Researcher: The target is a DUF3764 domain-containing protein from Chloroflexota, possibly just one domain of it, and the binder is a nanobody. Both are numbered sequentially along the chain.

Target: MSTIMVINNTVEDYDRWRAIFDSQKDARLEYGIVQKALYQNKAEPNKVIGIFEVEDMARVQAYMKHIEEAGIMDDAGLIDNQATPVNDVS

Starting binder: QVQLVESGGGPVEAGGSLRLSCAASGRTFFIFAMAWFRQAPGKEREFLSVLGWFTGSTSIADSVKGRFTMSRDPAKITVYLQMNGLKPEDTAVYYCAAQTTWIRSDGSSPSLYADWGQGTQVTVSS

Where is the site?

Modeller: It spans a helical stretch from target Met57 to Asp74, a strand from Ile79 to Pro85, and nearby Met5 and Glu12. Every structure and outcome here is a computed prediction, with no measurement behind it. Each round is compared with the parent, the best design so far.

Researcher: Take p.Trp102Thr/p.Arg104Phe in CDR3. Trp102 lies against target Met73 and Leu78 to Asp80, with a backbone hydrogen bond to Asn81. Arg104 makes a salt bridge with Glu12 and bonds to the Leu78 and Ile79 backbone. Keep or drop?

Modeller: Drop it; predicted binding suffers badly, and no reliable pose emerges. A large ring and a charge vanish together, so neither can be blamed alone.

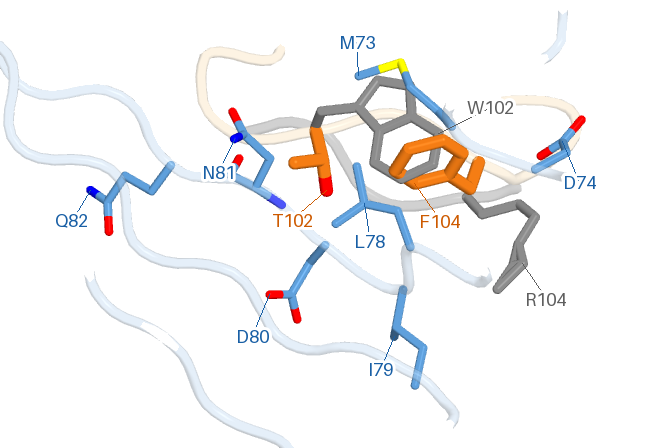
The p.Trp102Thr/p.Arg104Phe variant overlaid on the parent's pose near target Met73 and Leu78 to Asn81, with old side chains gray, new ones orange and target residues blue. The close-ups each come from a single predicted structure, whose polar contacts are dashed; the text goes by what most predictions agree on, which may be fewer bonds.

Researcher: In CDR1, Phe30 nestles among target Met5, Met57, Val60 and Ala83. Does p.Phe30Tyr leave affinity intact?

Modeller: No, predicted affinity drops steeply, leaving no trustworthy pose. This greasy pocket probably cannot accommodate a hydroxyl.

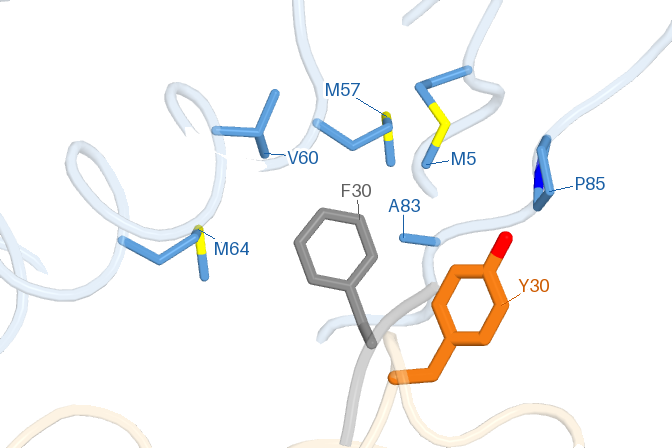
The p.Phe30Tyr swap beside target Met5, Met57, Val60 and Ala83.

Researcher: CDR1's Phe32 only grazes target Met64 and Asn81, while Arg104 holds Glu12. Is p.Phe32Tyr/p.Arg104Trp tighter or looser?

Modeller: Far looser in the prediction, with no dependable placement. Losing the salt bridge is a plausible cause, but the swaps aren't separated.

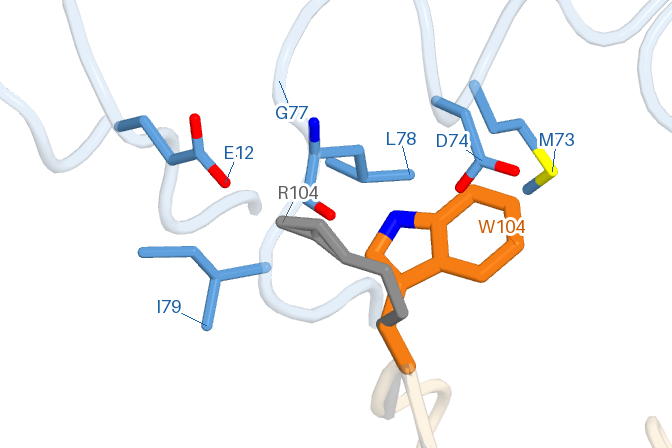
The p.Arg104Trp swap overlaid on the parent's pose near target Glu12, Leu78 and Ile79.

Researcher: What is expected of p.Trp102Phe, at the ring covering target Met73 and Leu78?

Modeller: Probably much diminished binding; the pose becomes uncertain. Being aromatic seems insufficient here, perhaps because the patch needs tryptophan's broader surface.

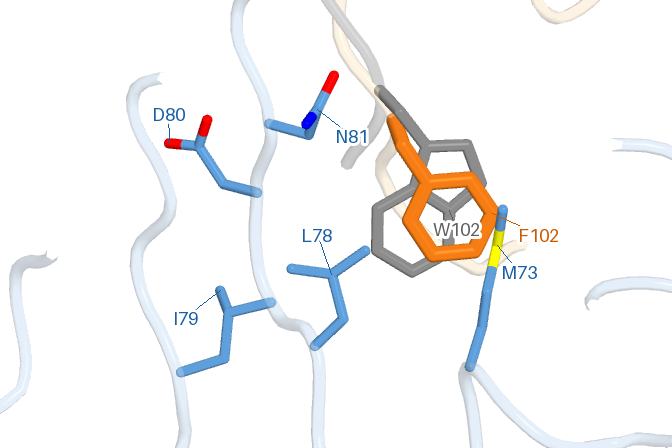
The p.Trp102Phe swap beside target Met73 and Leu78 to Asn81.

Researcher: CDR2's Phe54 rests on target Gln61, Met64 and Lys65. Should p.Phe54Lys enhance or reduce affinity?

Modeller: It is expected to reduce it greatly, and no convincing complex forms. Lysine likely gives up flat packing while bringing positive charge near Lys65.

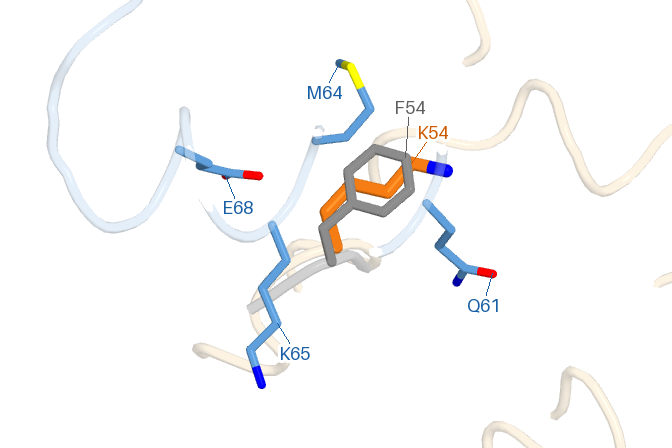
The p.Phe54Lys variant overlaid on the parent's pose near target Gln61, Met64 and Lys65.

Researcher: Phe32 brushes target Met64 and Asn81, and CDR2's Gly52 has no stable contact. Is p.Phe32Tyr/p.Gly52Ser worth pursuing?

Modeller: Yes, it is predicted to bind better and becomes the parent. Tyr32 hydrogen-bonds to target Asn81, and Ser52 to Glu68. Each hydroxyl finds a polar partner, though either might supply the gain.

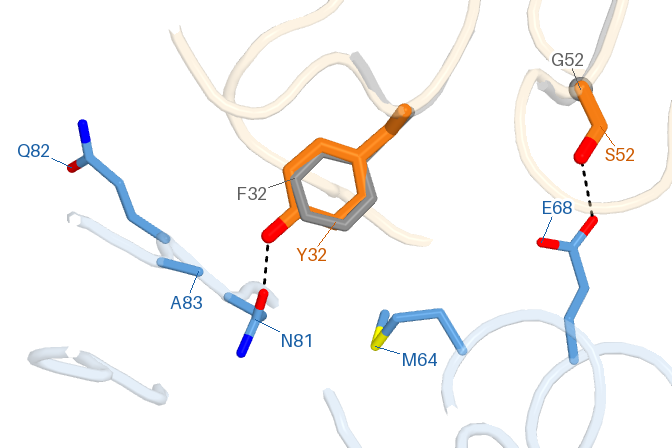
The p.Phe32Tyr/p.Gly52Ser swaps near target Met64, Glu68 and Asn81.

Researcher: With Tyr32 bonded to target Asn81, would you keep or drop p.Tyr32His?

Modeller: Drop it; modelled binding suffers. His32 loses that bond and only skims Met64, and binder Phe30 leaves Ala83, despite some new contacts elsewhere. A smaller, more polar ring may fill this space poorly.

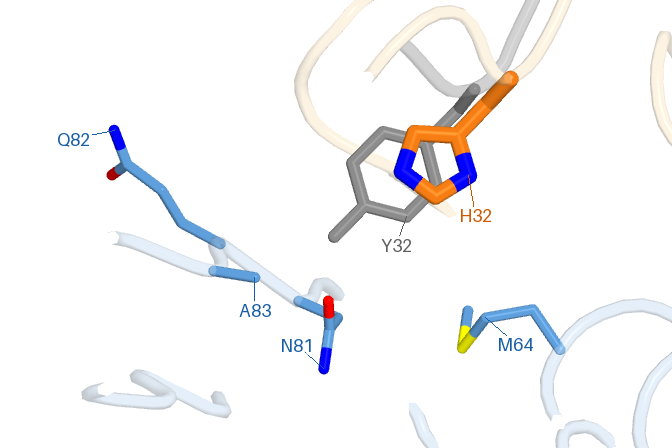
The p.Tyr32His swap near target Met64 and Asn81.

Researcher: Arg104 engages target Glu12, Leu78 and Ile79. Does affinity survive p.Arg104Gln?

Modeller: No, computed affinity falls sharply, without a credible pose. Glutamine can hydrogen-bond, but presumably lacks the charge and reach for Glu12.

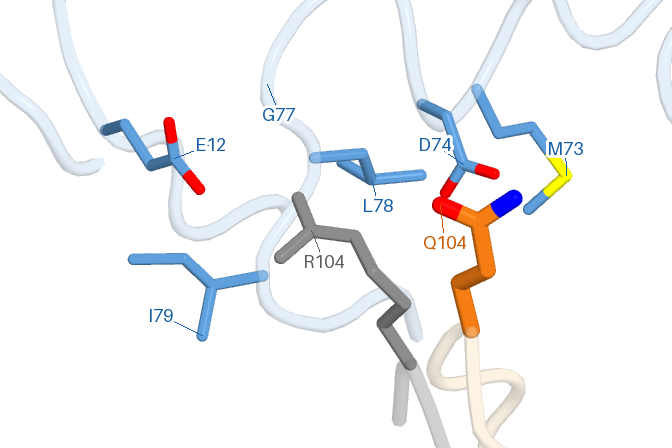
The p.Arg104Gln variant overlaid on the parent's pose near target Glu12, Leu78 and Ile79.

Researcher: CDR1's Phe29 starts out against target Met57 and Pro85, but has no lasting contact in this parent. Tighter or looser with p.Phe29Asp?

Modeller: Tighter, by prediction, so it is carried forward. Asp29 contacts target Met57 and gains a backbone hydrogen bond to Gln61. Shedding an idle hydrophobic ring may let the loop settle.

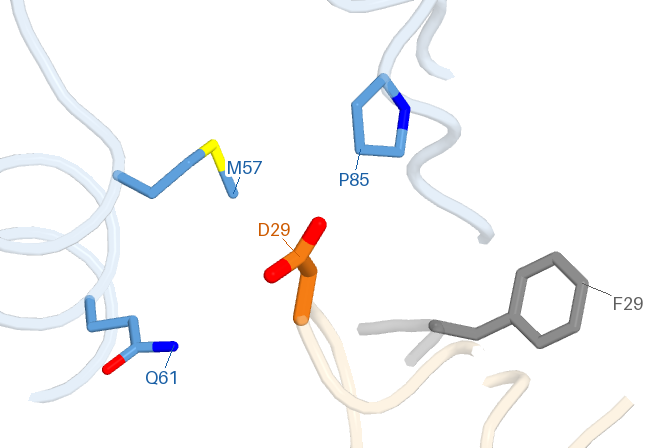
The p.Phe29Asp swap near target Met57, Gln61 and Pro85, with the old binder overlaid on the new pose.

Researcher: What is the expected outcome of p.Tyr32Lys, replacing the partner of target Asn81?

Modeller: Probably far weaker binding, with the docking unresolved. A flexible, charged chain seems a poor substitute for a ring beside Met64.

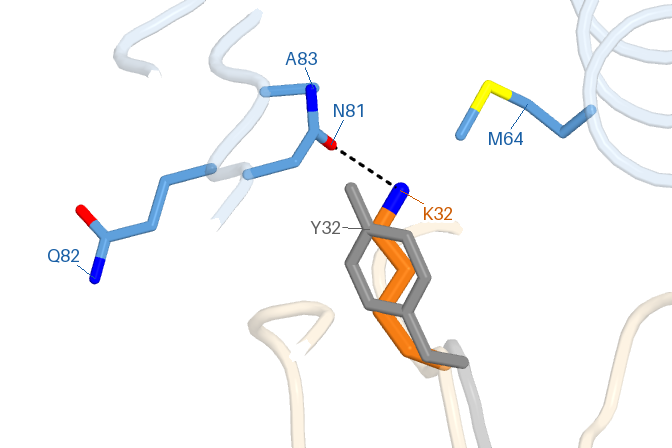
The p.Tyr32Lys swap near target Met64 and Asn81.

Researcher: Phe30 fills its pocket, now including target Met64, and Phe54 covers Gln61, Met64 and Lys65. Is p.Phe30Val/p.Phe54Ile enhancing or reducing?

Modeller: Expected to be reducing. Val30 touches only Pro85, Ile54 loses Gln61, and the hydrogen bonds from binder Asp29 and Ser52 disappear, although Arg104 gains a salt bridge with target Asp74. Smaller side chains probably underfill the site, but their shares are unclear.

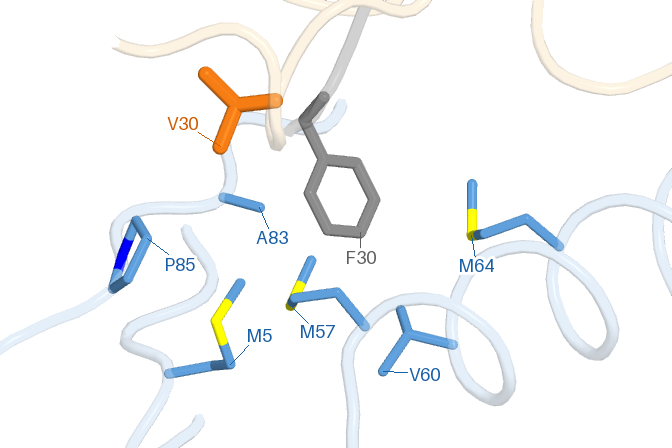
The p.Phe30Val swap near target Met5, Met57, Val60 and Pro85.

Researcher: Is p.Tyr32Phe, removing the hydroxyl that meets target Asn81, worth pursuing?

Modeller: Not for binding, which is predicted to be about unchanged; Tyr32 stays. The pose shifts, placing Phe32 against target Met57, Met64 and Pro85. Packing may replace the lost bond, which hints that Ser52 matters in the earlier pair.

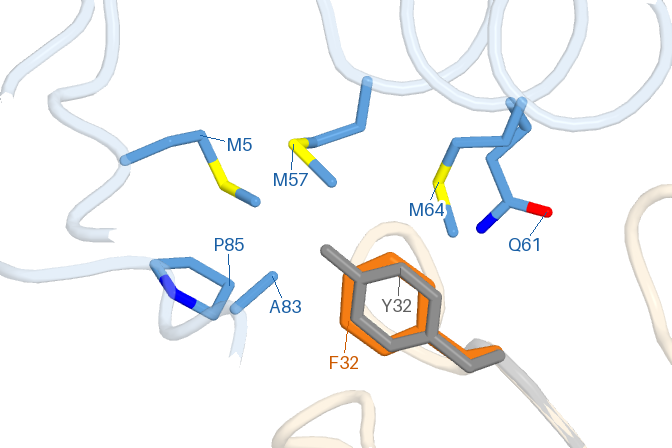
The p.Tyr32Phe swap near target Met57, Met64 and Pro85, with the old binder overlaid on the new pose.

Researcher: CDR2's Thr55 leans on target Glu68 and Glu69, and Arg104 bridges to Glu12. Keep or drop p.Thr55Ser/p.Arg104Gly?

Modeller: Drop it; predicted binding suffers. Ser55 hydrogen-bonds to Glu68 but leaves Glu69, while Gly104 retains only the backbone bond to Ile79. The missing arginine is the likelier cause, though the contacts don't explain why this variant holds a pose when the glutamine one doesn't.

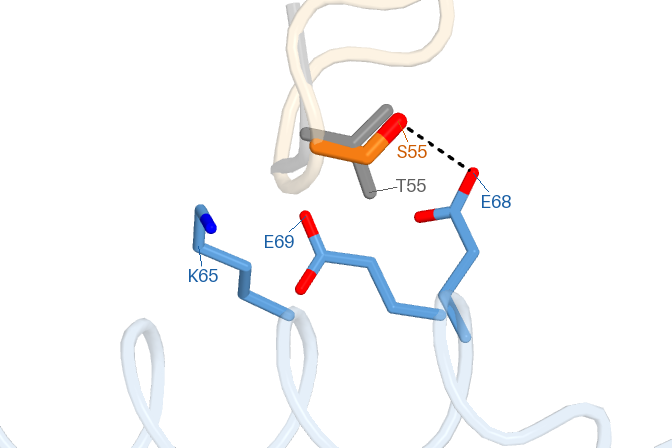
The p.Thr55Ser swap beside target Lys65, Glu68 and Glu69.

Researcher: CDR3's Thr101 lightly touches target Asn81 and Gln82, and Trp102 covers Met73 and Leu78 to Asn81. Does p.Thr101Asp/p.Trp102Gly preserve affinity?

Modeller: No, modelled affinity plunges and no firm pose remains. Losing tryptophan could suffice, given the phenylalanine result, so Asp101 can't be judged.

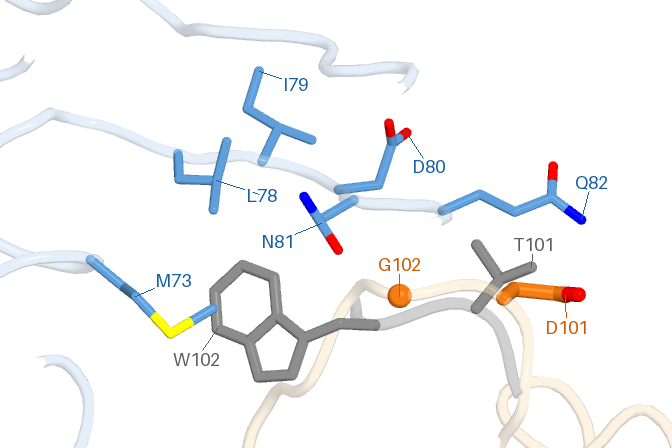
The p.Thr101Asp/p.Trp102Gly variant overlaid on the parent's pose near target Met73 and Leu78 to Gln82.

Researcher: Is p.Thr55Ser alone, against target Glu68 and Glu69, tighter or looser?

Modeller: Neither; predicted affinity roughly matches the parent, which keeps Thr55. Ser55 touches both glutamates and hydrogen-bonds to Glu68. The methyl seems dispensable, pointing to Gly104 as the liability in their combination.

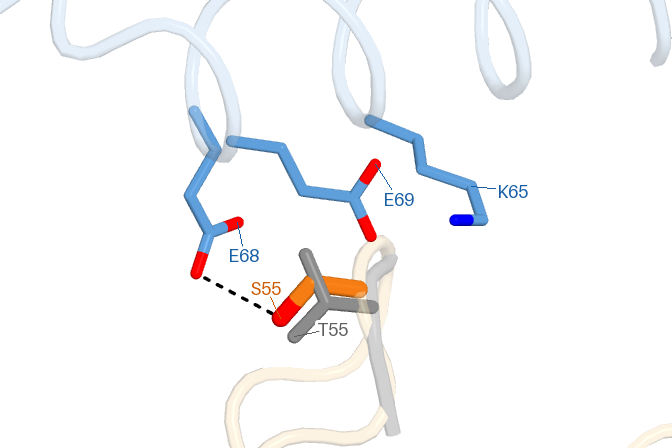
The p.Thr55Ser swap on its own beside target Glu68 and Glu69.

Researcher: Tyr32 bonds to target Asn81, and Ser52 to Glu68. What do you expect from p.Tyr32Arg/p.Ser52Thr?

Modeller: Probably greatly diminished binding. Arg32 still bonds to Asn81, but Thr52 hardly reaches Glu68, and binder Phe30 loses target Met64. The Asn81 bond appears insufficient; the lost ring, the added methyl or both could be responsible.

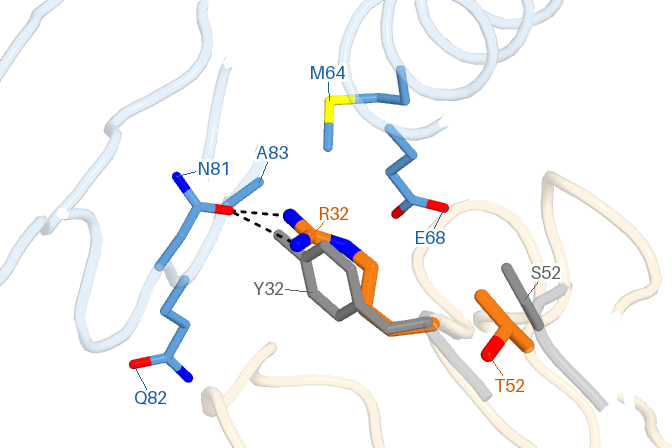
The p.Tyr32Arg/p.Ser52Thr swaps near target Met64, Glu68 and Asn81.

Researcher: Would p.Phe54Leu, over target Gln61, Met64 and Lys65, enhance or reduce affinity?

Modeller: It is expected to reduce it. Leu54 keeps only Met64, binder Ser52 loses its Glu68 bond, and Phe30 slips off Val60 and Met64. Phenylalanine's flat face may span the helix and steady its neighbours.

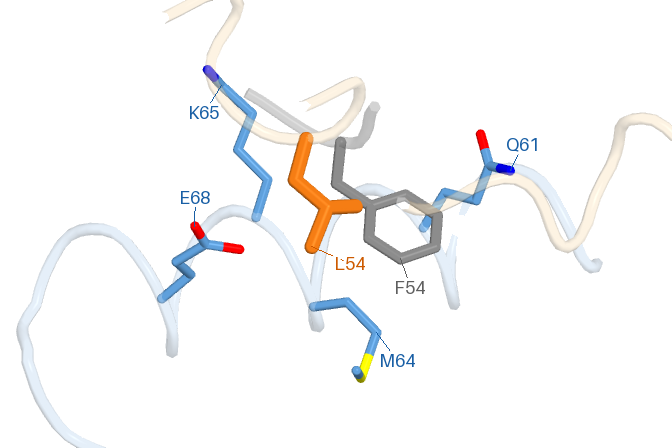
The p.Phe54Leu swap beside target Gln61, Met64 and Lys65.

Researcher: CDR3's Ser105 makes no consistent target contact. Is p.Ser105Gly worth pursuing?

Modeller: Yes, computed binding improves, making this the parent. Gly105 has no steady contact either, but adjacent Arg104 now also nestles against target Glu12 and Ile79, while Asp29 loses Met57. Glycine's flexibility may help seat the arginine.

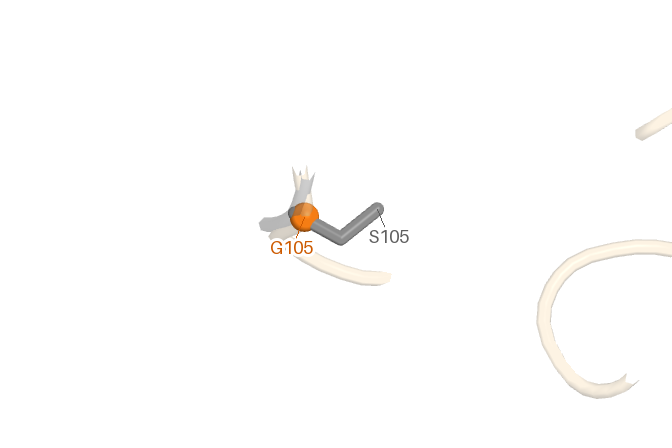
The p.Ser105Gly swap, with no target residue close enough to draw.

Researcher: Ser52 bonds to target Glu68, and Phe54 sits on Gln61, Met64 and Lys65. Keep or drop p.Ser52Lys/p.Phe54Trp?

Modeller: Drop it; predicted binding suffers heavily. Yet Lys52 forms a salt bridge with Glu68, and Trp54 retains the same partners. The contacts don't explain the loss, though crowding is possible.

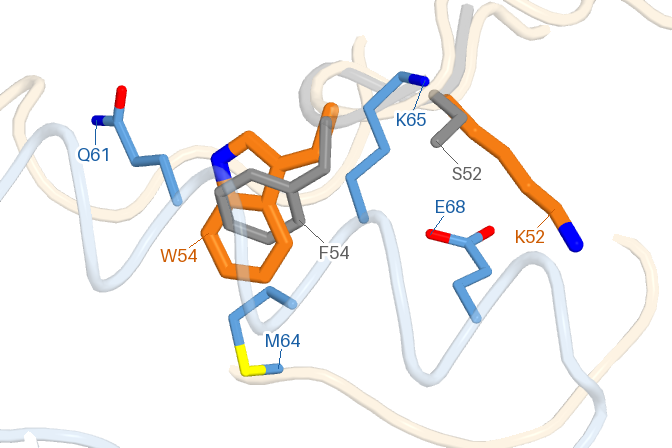
The p.Ser52Lys/p.Phe54Trp swaps near target Gln61, Met64, Lys65 and Glu68.

Researcher: Which design is best overall?

Modeller: The one carrying p.Phe29Asp/p.Phe32Tyr/p.Gly52Ser/p.Ser105Gly. It has a confidently modelled interface and is predicted to bind far better than the start.

Final binder: QVQLVESGGGPVEAGGSLRLSCAASGRTDFIYAMAWFRQAPGKEREFLSVLSWFTGSTSIADSVKGRFTMSRDPAKITVYLQMNGLKPEDTAVYYCAAQTTWIRGDGSSPSLYADWGQGTQVTVSS

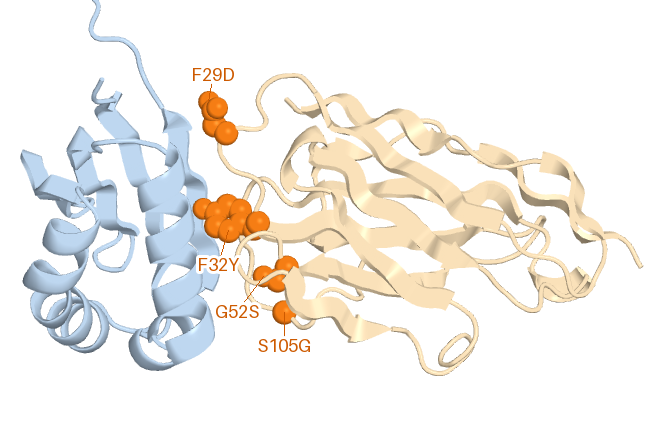
The final complex, with the target pale blue, the binder pale orange and the changed side chains as orange spheres.

Researcher: So what does this target want from a binder?

Modeller: The predictions favor Phe30 in the hydrophobic pocket around target Met57 and Val60, Phe54 across the helix at Met64, and Trp102 over Met73 and Leu78. They favor Arg104 paired with target Glu12, with binder positions 102 and 104 joining the strand's backbone at Asn81 and Ile79.

Around that core, they favor tyrosine or phenylalanine at binder position 32, serine at 52 facing target Glu68, threonine or serine at 55, aspartate at 29 and glycine at 105. They argue against shrinking the core rings, adding a hydroxyl at 30, putting lysine at 32 or 54, or replacing Arg104. A new hydrogen bond or salt bridge alone does not guarantee better predicted binding.